User: A tyrosine on a target helix, with methionines on the turns just before it, marks the site for this nanobody. The target is a DUF458 domain-containing protein from unclassified Caudoviricetes, possibly just one domain of it.

Target sequence: MLRTAVLEEVRAYLGTVSEESRVYIGCDSSRHKDRDGNWMANYTTAIVVHNIDENGLGHGCRVFCDTHKLQDYDQRHDRPAMRMMQEAYHAVEAYQQLEDELIMREVEVHLDVNADPKHGSNCAMSMTMGYVRGVTGRDVMIKPDAFAASYAADHAVRGKFRVLQ

Starting nanobody: DVQLVESGGGLVQPGGSLRLSCAASGDISSFGFTGWYRQAPGKQRELVATIFSNGYTAYADSVKGRFTISRDNAKNTVYLQMNSLRPEDTAVYYCNAVVTIGDGISGPYWGQGTLVTVSS

How does the starting design sit?

Expert: With each chain numbered sequentially, that tyrosine is target Tyr89, near Met82 and Met85. The binder's CDR1 and CDR2 cover this helical face, while CDR3 reaches the target's N-terminus and a strand. All structures and outcomes here are computed predictions, not laboratory measurements. Each candidate is built on the current lead and compared with it.

User: Binder Tyr56 in CDR2 lies against target Gly130 and Tyr131 and hydrogen-bonds to the Gly130 backbone. What does Tyr56Asn do?

Expert: It underperforms badly in silico, and no reliable pose emerges. Asparagine can form hydrogen bonds, but it probably lacks the reach and flat surface that let tyrosine cover a glycine on a helix.

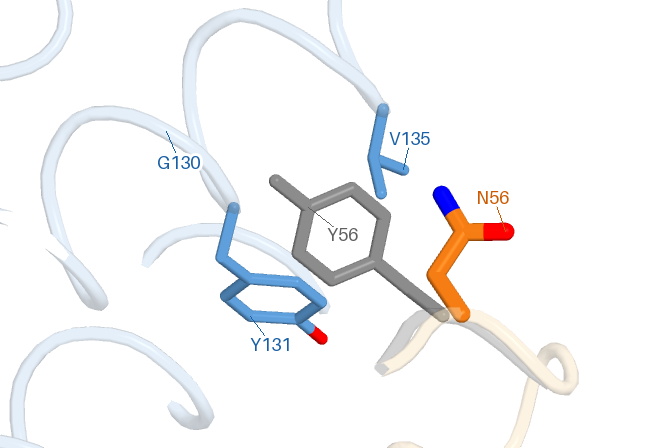
Tyr56Asn overlaid on the earlier pose by target Gly130, Tyr131 and Val135, with the old side chain gray, the new one orange and the target blue. The close-ups each come from a single predicted structure, whose polar contacts are dashed; the description keeps to bonds found in a majority of the models.

User: How about Phe52Trp/Ala58Ile/Ile105Leu? In CDR2, Phe52 contacts target Met85 and Tyr131, and Ala58 meets Met127. Ile105 in CDR3 rests on target His68, Leu70 and His90.

Expert: Predicted binding is sharply reduced, with no dependable placement. The larger CDR2 side chains may crowd the helices, but the three changes cannot be separated.

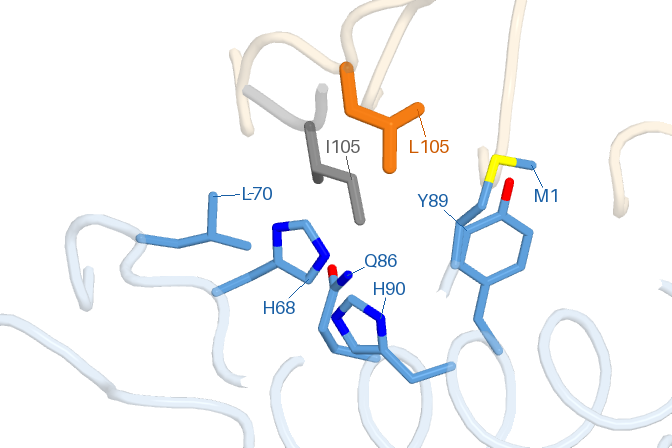
Ile105Leu overlaid on the earlier pose, near target His68, Leu70 and His90.

User: Next is Phe33Trp/Tyr56Ile/Gly107Tyr. Phe33 in CDR1 touches target Met82, Met85, Gln86 and Tyr89, Tyr56 covers Gly130, and Gly107 in CDR3 grazes Leu70 and Gln71.

Expert: The calculation strongly disfavors it and settles on no pose. Losing Tyr56 again could be enough, though added bulk at the other positions may contribute.

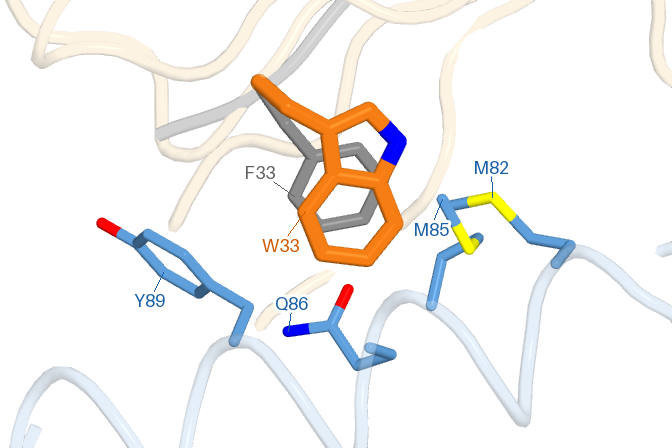
Phe33Trp overlaid on the earlier pose, with target Met82, Met85, Gln86 and Tyr89.

User: And Phe52Val alone, replacing the ring that meets target Met85 and Tyr131?

Expert: It is expected to reduce affinity greatly, and the complex is no longer modelled with confidence. Valine is hydrophobic too, but probably too short to span those residues.

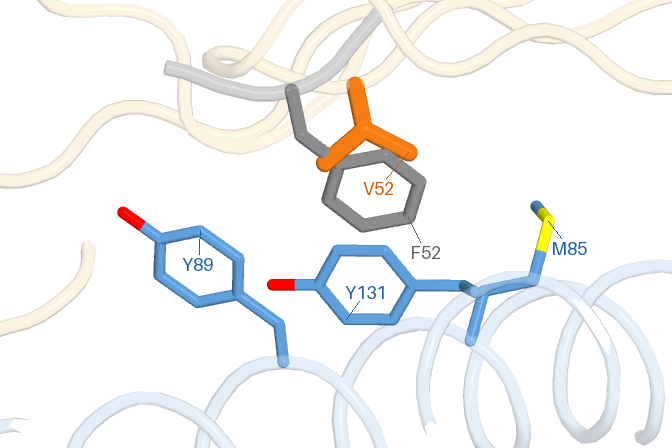
Phe52Val with target Met85, Tyr89 and Tyr131.

User: What of Gly32Ile/Ala58Leu/Gly102Pro? Gly32 in CDR1 skims target Tyr89, Ala58 sits on Met127, and Gly102 in CDR3 brushes Met1.

Expert: This candidate underperforms by a wide margin in silico and has no trustworthy pose. Ala58 may have little room to grow, or the loops may resist these particular glycine replacements.

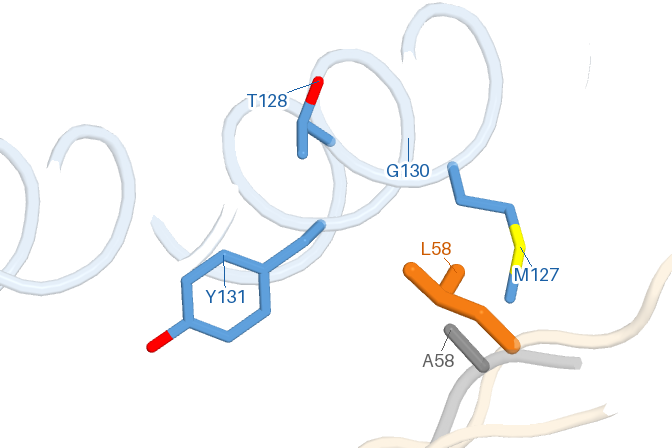
Ala58Leu among target Met127, Thr128, Gly130 and Tyr131.

User: Gly102Trp puts a large ring where the binder only brushes target Met1. What happens?

Expert: Predicted binding is improved, and this becomes the current lead. Trp102 still hardly touches Met1, while binder Ile105 trades target His68 for Gln86. The contacts do not explain the gain, although an effect on CDR3's shape is possible.

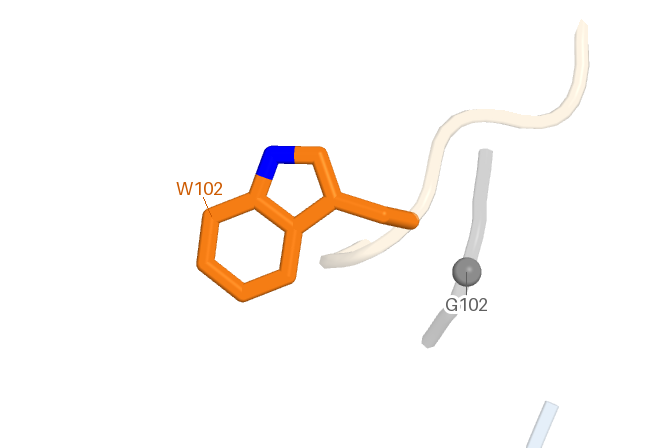
Gly102Trp, with no target residue close enough to be drawn.

User: Now Phe33Leu/Asn54Gln/Pro108Leu. Phe33 lies on the target's Met82 to Tyr89 stretch, Asn54 in CDR2 only just reaches Gln96, Tyr131 and Val135, and Pro108 in CDR3 contacts Met82.

Expert: The calculation favors it, so all three changes enter the current lead. Leu33 keeps target Met82 and Met85. Gln54 hydrogen-bonds to target Gln96 and Tyr131, plausibly because its extra methylene brings the amide within reach. Leu108 contacts target Leu70 and Met82 and forms a backbone hydrogen bond with Gln71. No single change can claim the credit.

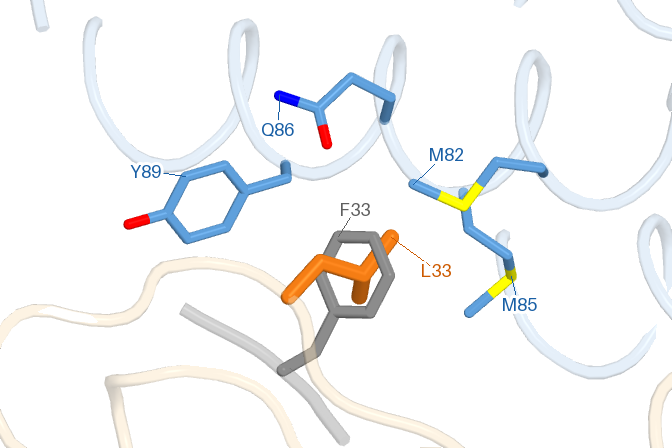
Phe33Leu with target Met82, Met85, Gln86 and Tyr89.

User: What about Val98Thr/Leu108Pro? Val98 in CDR3 leans on target Gln86, and Leu108 has those contacts with Leu70, Gln71 and Met82.

Expert: The pair outperforms the current lead in silico and replaces it. Thr98 keeps valine's branched shape but adds a hydroxyl that hydrogen-bonds to target Gln86. The restored Pro108 touches the target only lightly, and binder Gln54 gains contact with target Val135. A polar partner for Gln86 is a plausible reason, though it is not isolated.

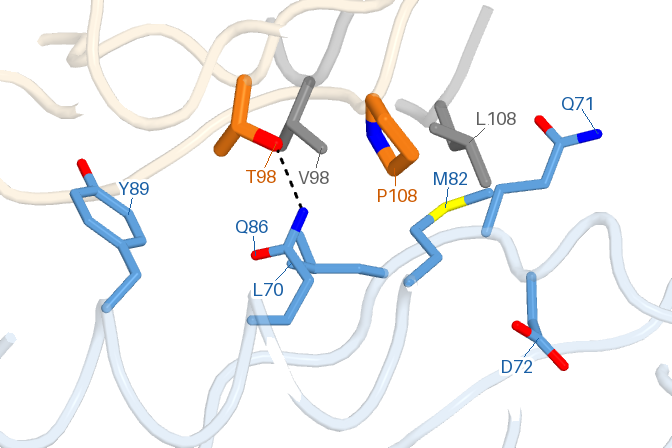
Val98Thr/Leu108Pro near target Leu70, Gln71, Met82 and Gln86.

User: Binder Asp103 in CDR3 now lies against target Arg3 and hydrogen-bonds to Thr4, including its backbone. How does Asp103Gly fare?

Expert: Predicted binding is greatly reduced. Gly103 makes no lasting contact, binder Ile105 leaves target Met1, and binder Ser53 and Gln54 lose hydrogen bonds to target Glu93. The carboxylate seems to anchor CDR3 to the target's N-terminal segment.

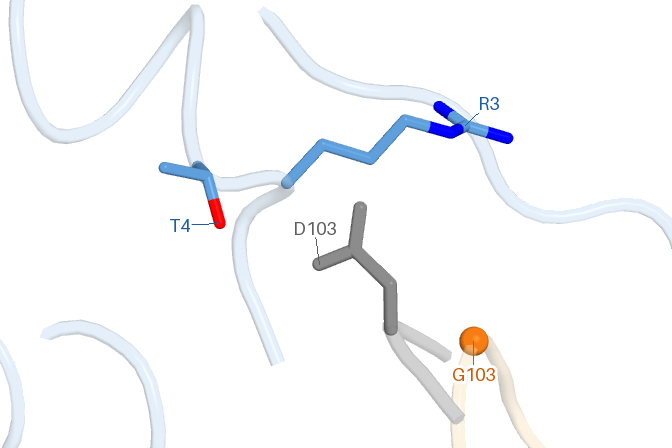
Asp103Gly beside target Arg3 and Thr4.

User: And Gly32Asp, at the glycine that skims target Tyr89?

Expert: It is expected to reduce affinity. Asp32 does lie against Tyr89, but binder Leu47 loses target Ala81 and Ile105 loses Met1. The new contact may not repay those small rearrangements.

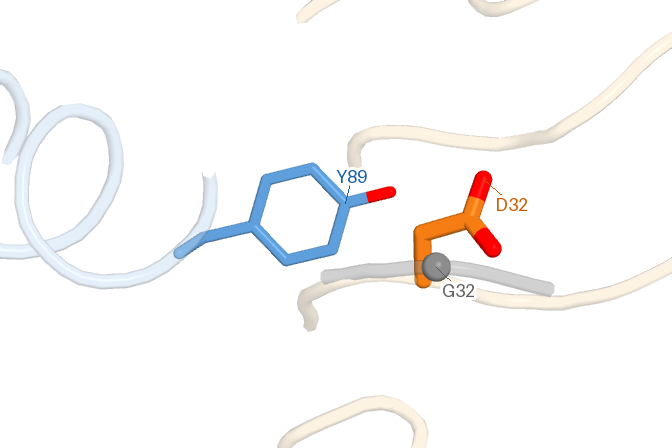
Gly32Asp next to target Tyr89.

User: Consider Tyr59Asp/Asp103Arg/Gly104Leu. Tyr59 in CDR2 grazes target Met127, Asp103 holds Arg3 and Thr4, and Gly104 brushes Met1 and His68.

Expert: It is heavily disfavored by the calculation. Arg103 hydrogen-bonds to the backbone of target Leu2 instead, Leu104 finds no stable partner, and Asp59 remains marginal. A new salt bridge from binder Arg45 to target Asp74 does not compensate. As with Asp103Gly, losing the acid is a likely cause, here perhaps worsened by a positive charge near target Arg3.

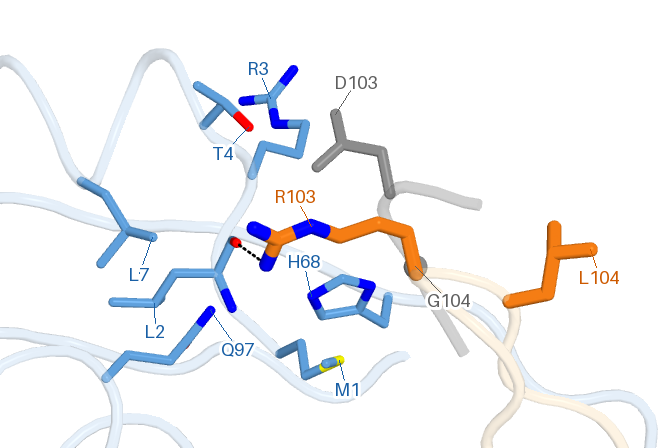
Asp103Arg/Gly104Leu near target Met1, Leu2, Arg3, Thr4 and His68.

User: What does Gly32Asp/Thr34Ile/Trp102Gly do? Gly32 skims target Tyr89, while Thr34 in CDR1 and Trp102 have no consistent target contact.

Expert: Predicted binding is steeply reduced, and no convincing pose remains. The drop exceeds that of Gly32Asp alone, suggesting that residues without direct contacts can matter, perhaps by shaping loops.

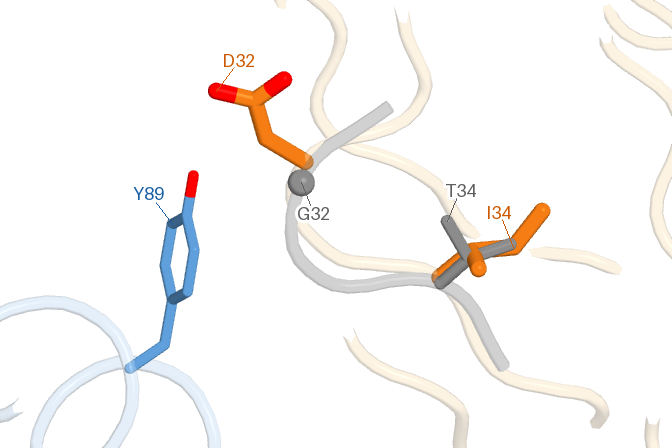
Gly32Asp/Thr34Ile overlaid on the earlier pose, with target Tyr89.

User: Then Leu33Phe/Ser53Pro/Tyr59Gln? Leu33 now touches target Met85, Gln86 and Tyr89, Ser53 in CDR2 hydrogen-bonds to Glu93, and Tyr59 grazes Met127.

Expert: It underperforms markedly in silico. The binder shifts, with Phe33 on target Met82, Met85 and Gln86, Pro53 on Tyr89, and Gln59 still peripheral. Proline cannot donate serine's hydrogen bond and may distort CDR2, where Phe52 loses target Tyr89 and Gln54 loses Glu93. The other changes may share responsibility.

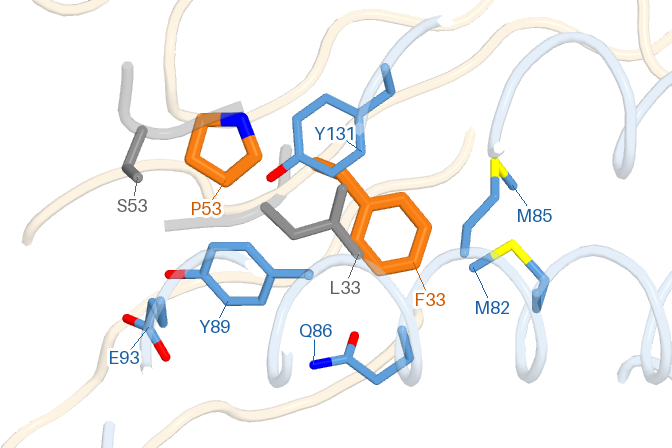
Leu33Phe/Ser53Pro with target Met82, Met85, Gln86, Tyr89 and Glu93.

User: How about Gly32Asp/Asn96Tyr? Gly32 is at the edge of target Tyr89, and Asn96 in CDR3 scarcely reaches Met82.

Expert: Predicted binding is essentially unchanged, so the current lead stays. In a shifted pose, Asp32 hydrogen-bonds to target Gln86 and contacts Tyr89, while Tyr96 rests on Met82. Since Asp32 alone is unfavorable, the ring against methionine may offset its cost.

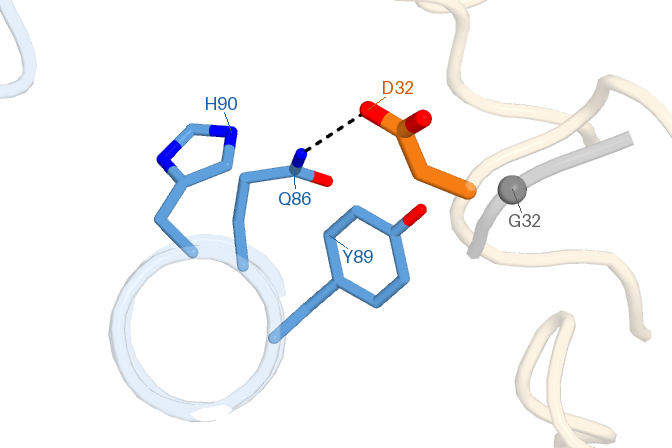
Gly32Asp with target Gln86, Tyr89 and His90.

User: And Gly32Asp/Pro108Leu, changing that same glycine and the proline that lightly touches target Leu70, Gln71, Tyr73, Met82 and Gln86?

Expert: The calculation has no real preference, and the current lead is kept. Leu108 contacts target Leu70, Asp72 and Met82 and regains the backbone bond to Gln71. Asp32 hydrogen-bonds to target Tyr89 but sits near the like-charged Glu93, which binder Ser53 and Gln54 no longer hold. Gains and losses appear to cancel.

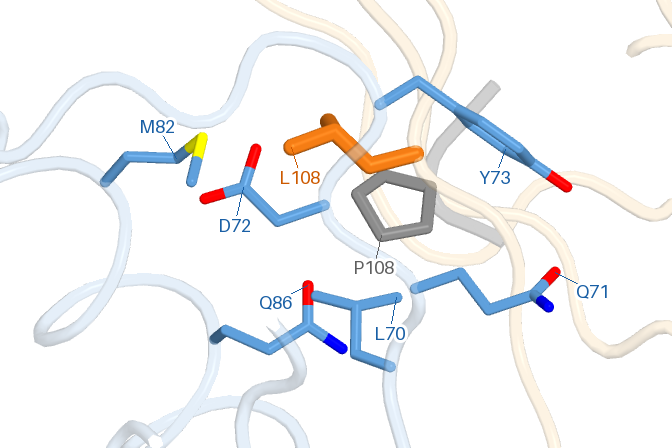
Pro108Leu near target Leu70, Gln71, Asp72 and Met82.

User: Binder Phe52 now sits against target Tyr89 and Tyr131. What about Phe52Ile?

Expert: It is expected to reduce affinity severely, and no credible pose is found. As with valine, a branched aliphatic side chain apparently cannot replace a flat ring among these tyrosines.

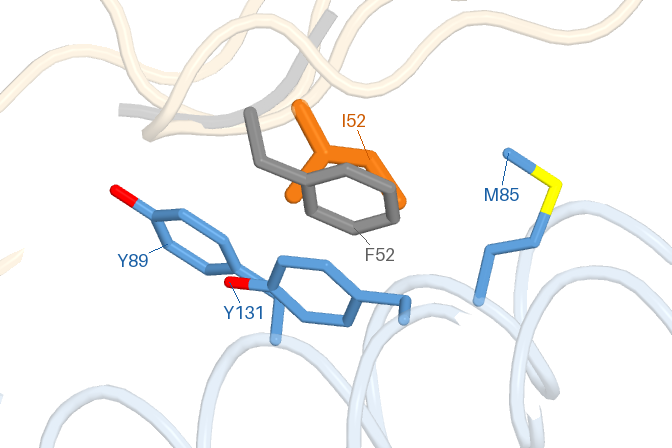
Phe52Ile with target Met85, Tyr89 and Tyr131.

User: What of Gly32Asp/Trp102Gly, where Gly32 skims target Tyr89 and Trp102 has no lasting contact?

Expert: It is strongly disfavored by the calculation. The pose moves, neither new residue holds the target, and binder Leu33, Ser53 and Ile105 lose target Tyr89, Glu93 and Met1, respectively. The loss is larger than with Gly32Asp alone, which supports a role for Trp102 that its contacts do not explain.

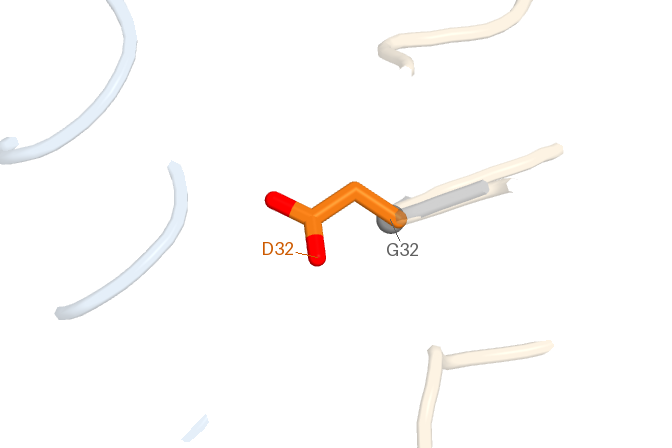
Gly32Asp, with the earlier binder overlaid on the new pose and no target residue close enough to be drawn.

User: Which design is best overall, and what does this target want?

Expert: The best carries Phe33Leu/Asn54Gln/Val98Thr/Gly102Trp. It far outperforms the start in silico, with a confidently predicted interface.

Final nanobody: DVQLVESGGGLVQPGGSLRLSCAASGDISSFGLTGWYRQAPGKQRELVATIFSQGYTAYADSVKGRFTISRDNAKNTVYLQMNSLRPEDTAVYYCNATVTIWDGISGPYWGQGTLVTVSS

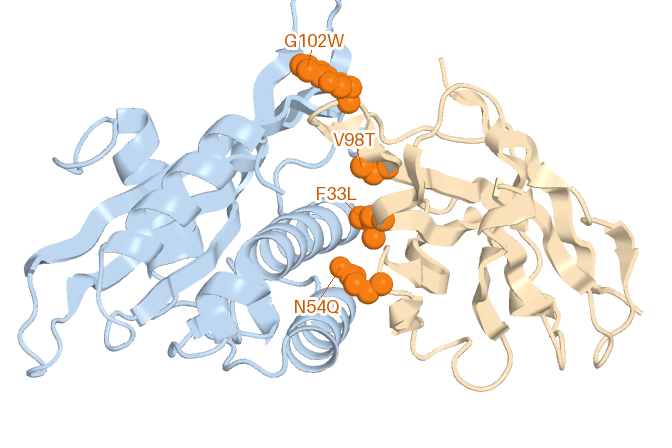
The whole final complex, with the target pale blue, the binder pale orange and the side chains that differ from the start as orange spheres.

The predictions favor aromatic rings in CDR2: Phe52 against target Tyr89 and Tyr131, and Tyr56 over Gly130, hydrogen-bonding to its backbone. Binder Leu33, framework Leu47 and the small Ala58 cover the hydrophobic surface around target Met85 and Met127, while Ile105 meets Met1, His68 and Leu70, and framework Trp110 meets Tyr73 and Met82.

Around that core, they favor polar side chains with suitable reach: Asp103 at target Arg3 and Thr4, Thr98 at Gln86, Ser53 at Glu93, and Gln54 at Glu93, Gln96 and Tyr131. Asp103 has direct support from a single change, whereas the others are altered only in combinations. Trp102 is favored despite lacking a steady contact.

The predictions argue against branched aliphatic residues at binder position 52, asparagine at 56, removing the acid at 103 and returning 102 to glycine. Aspartate at 32 at best breaks even in combination. Bulk at 58, tryptophan at 33 or 52 and proline at 53 are also suspect, though each appears only alongside other changes.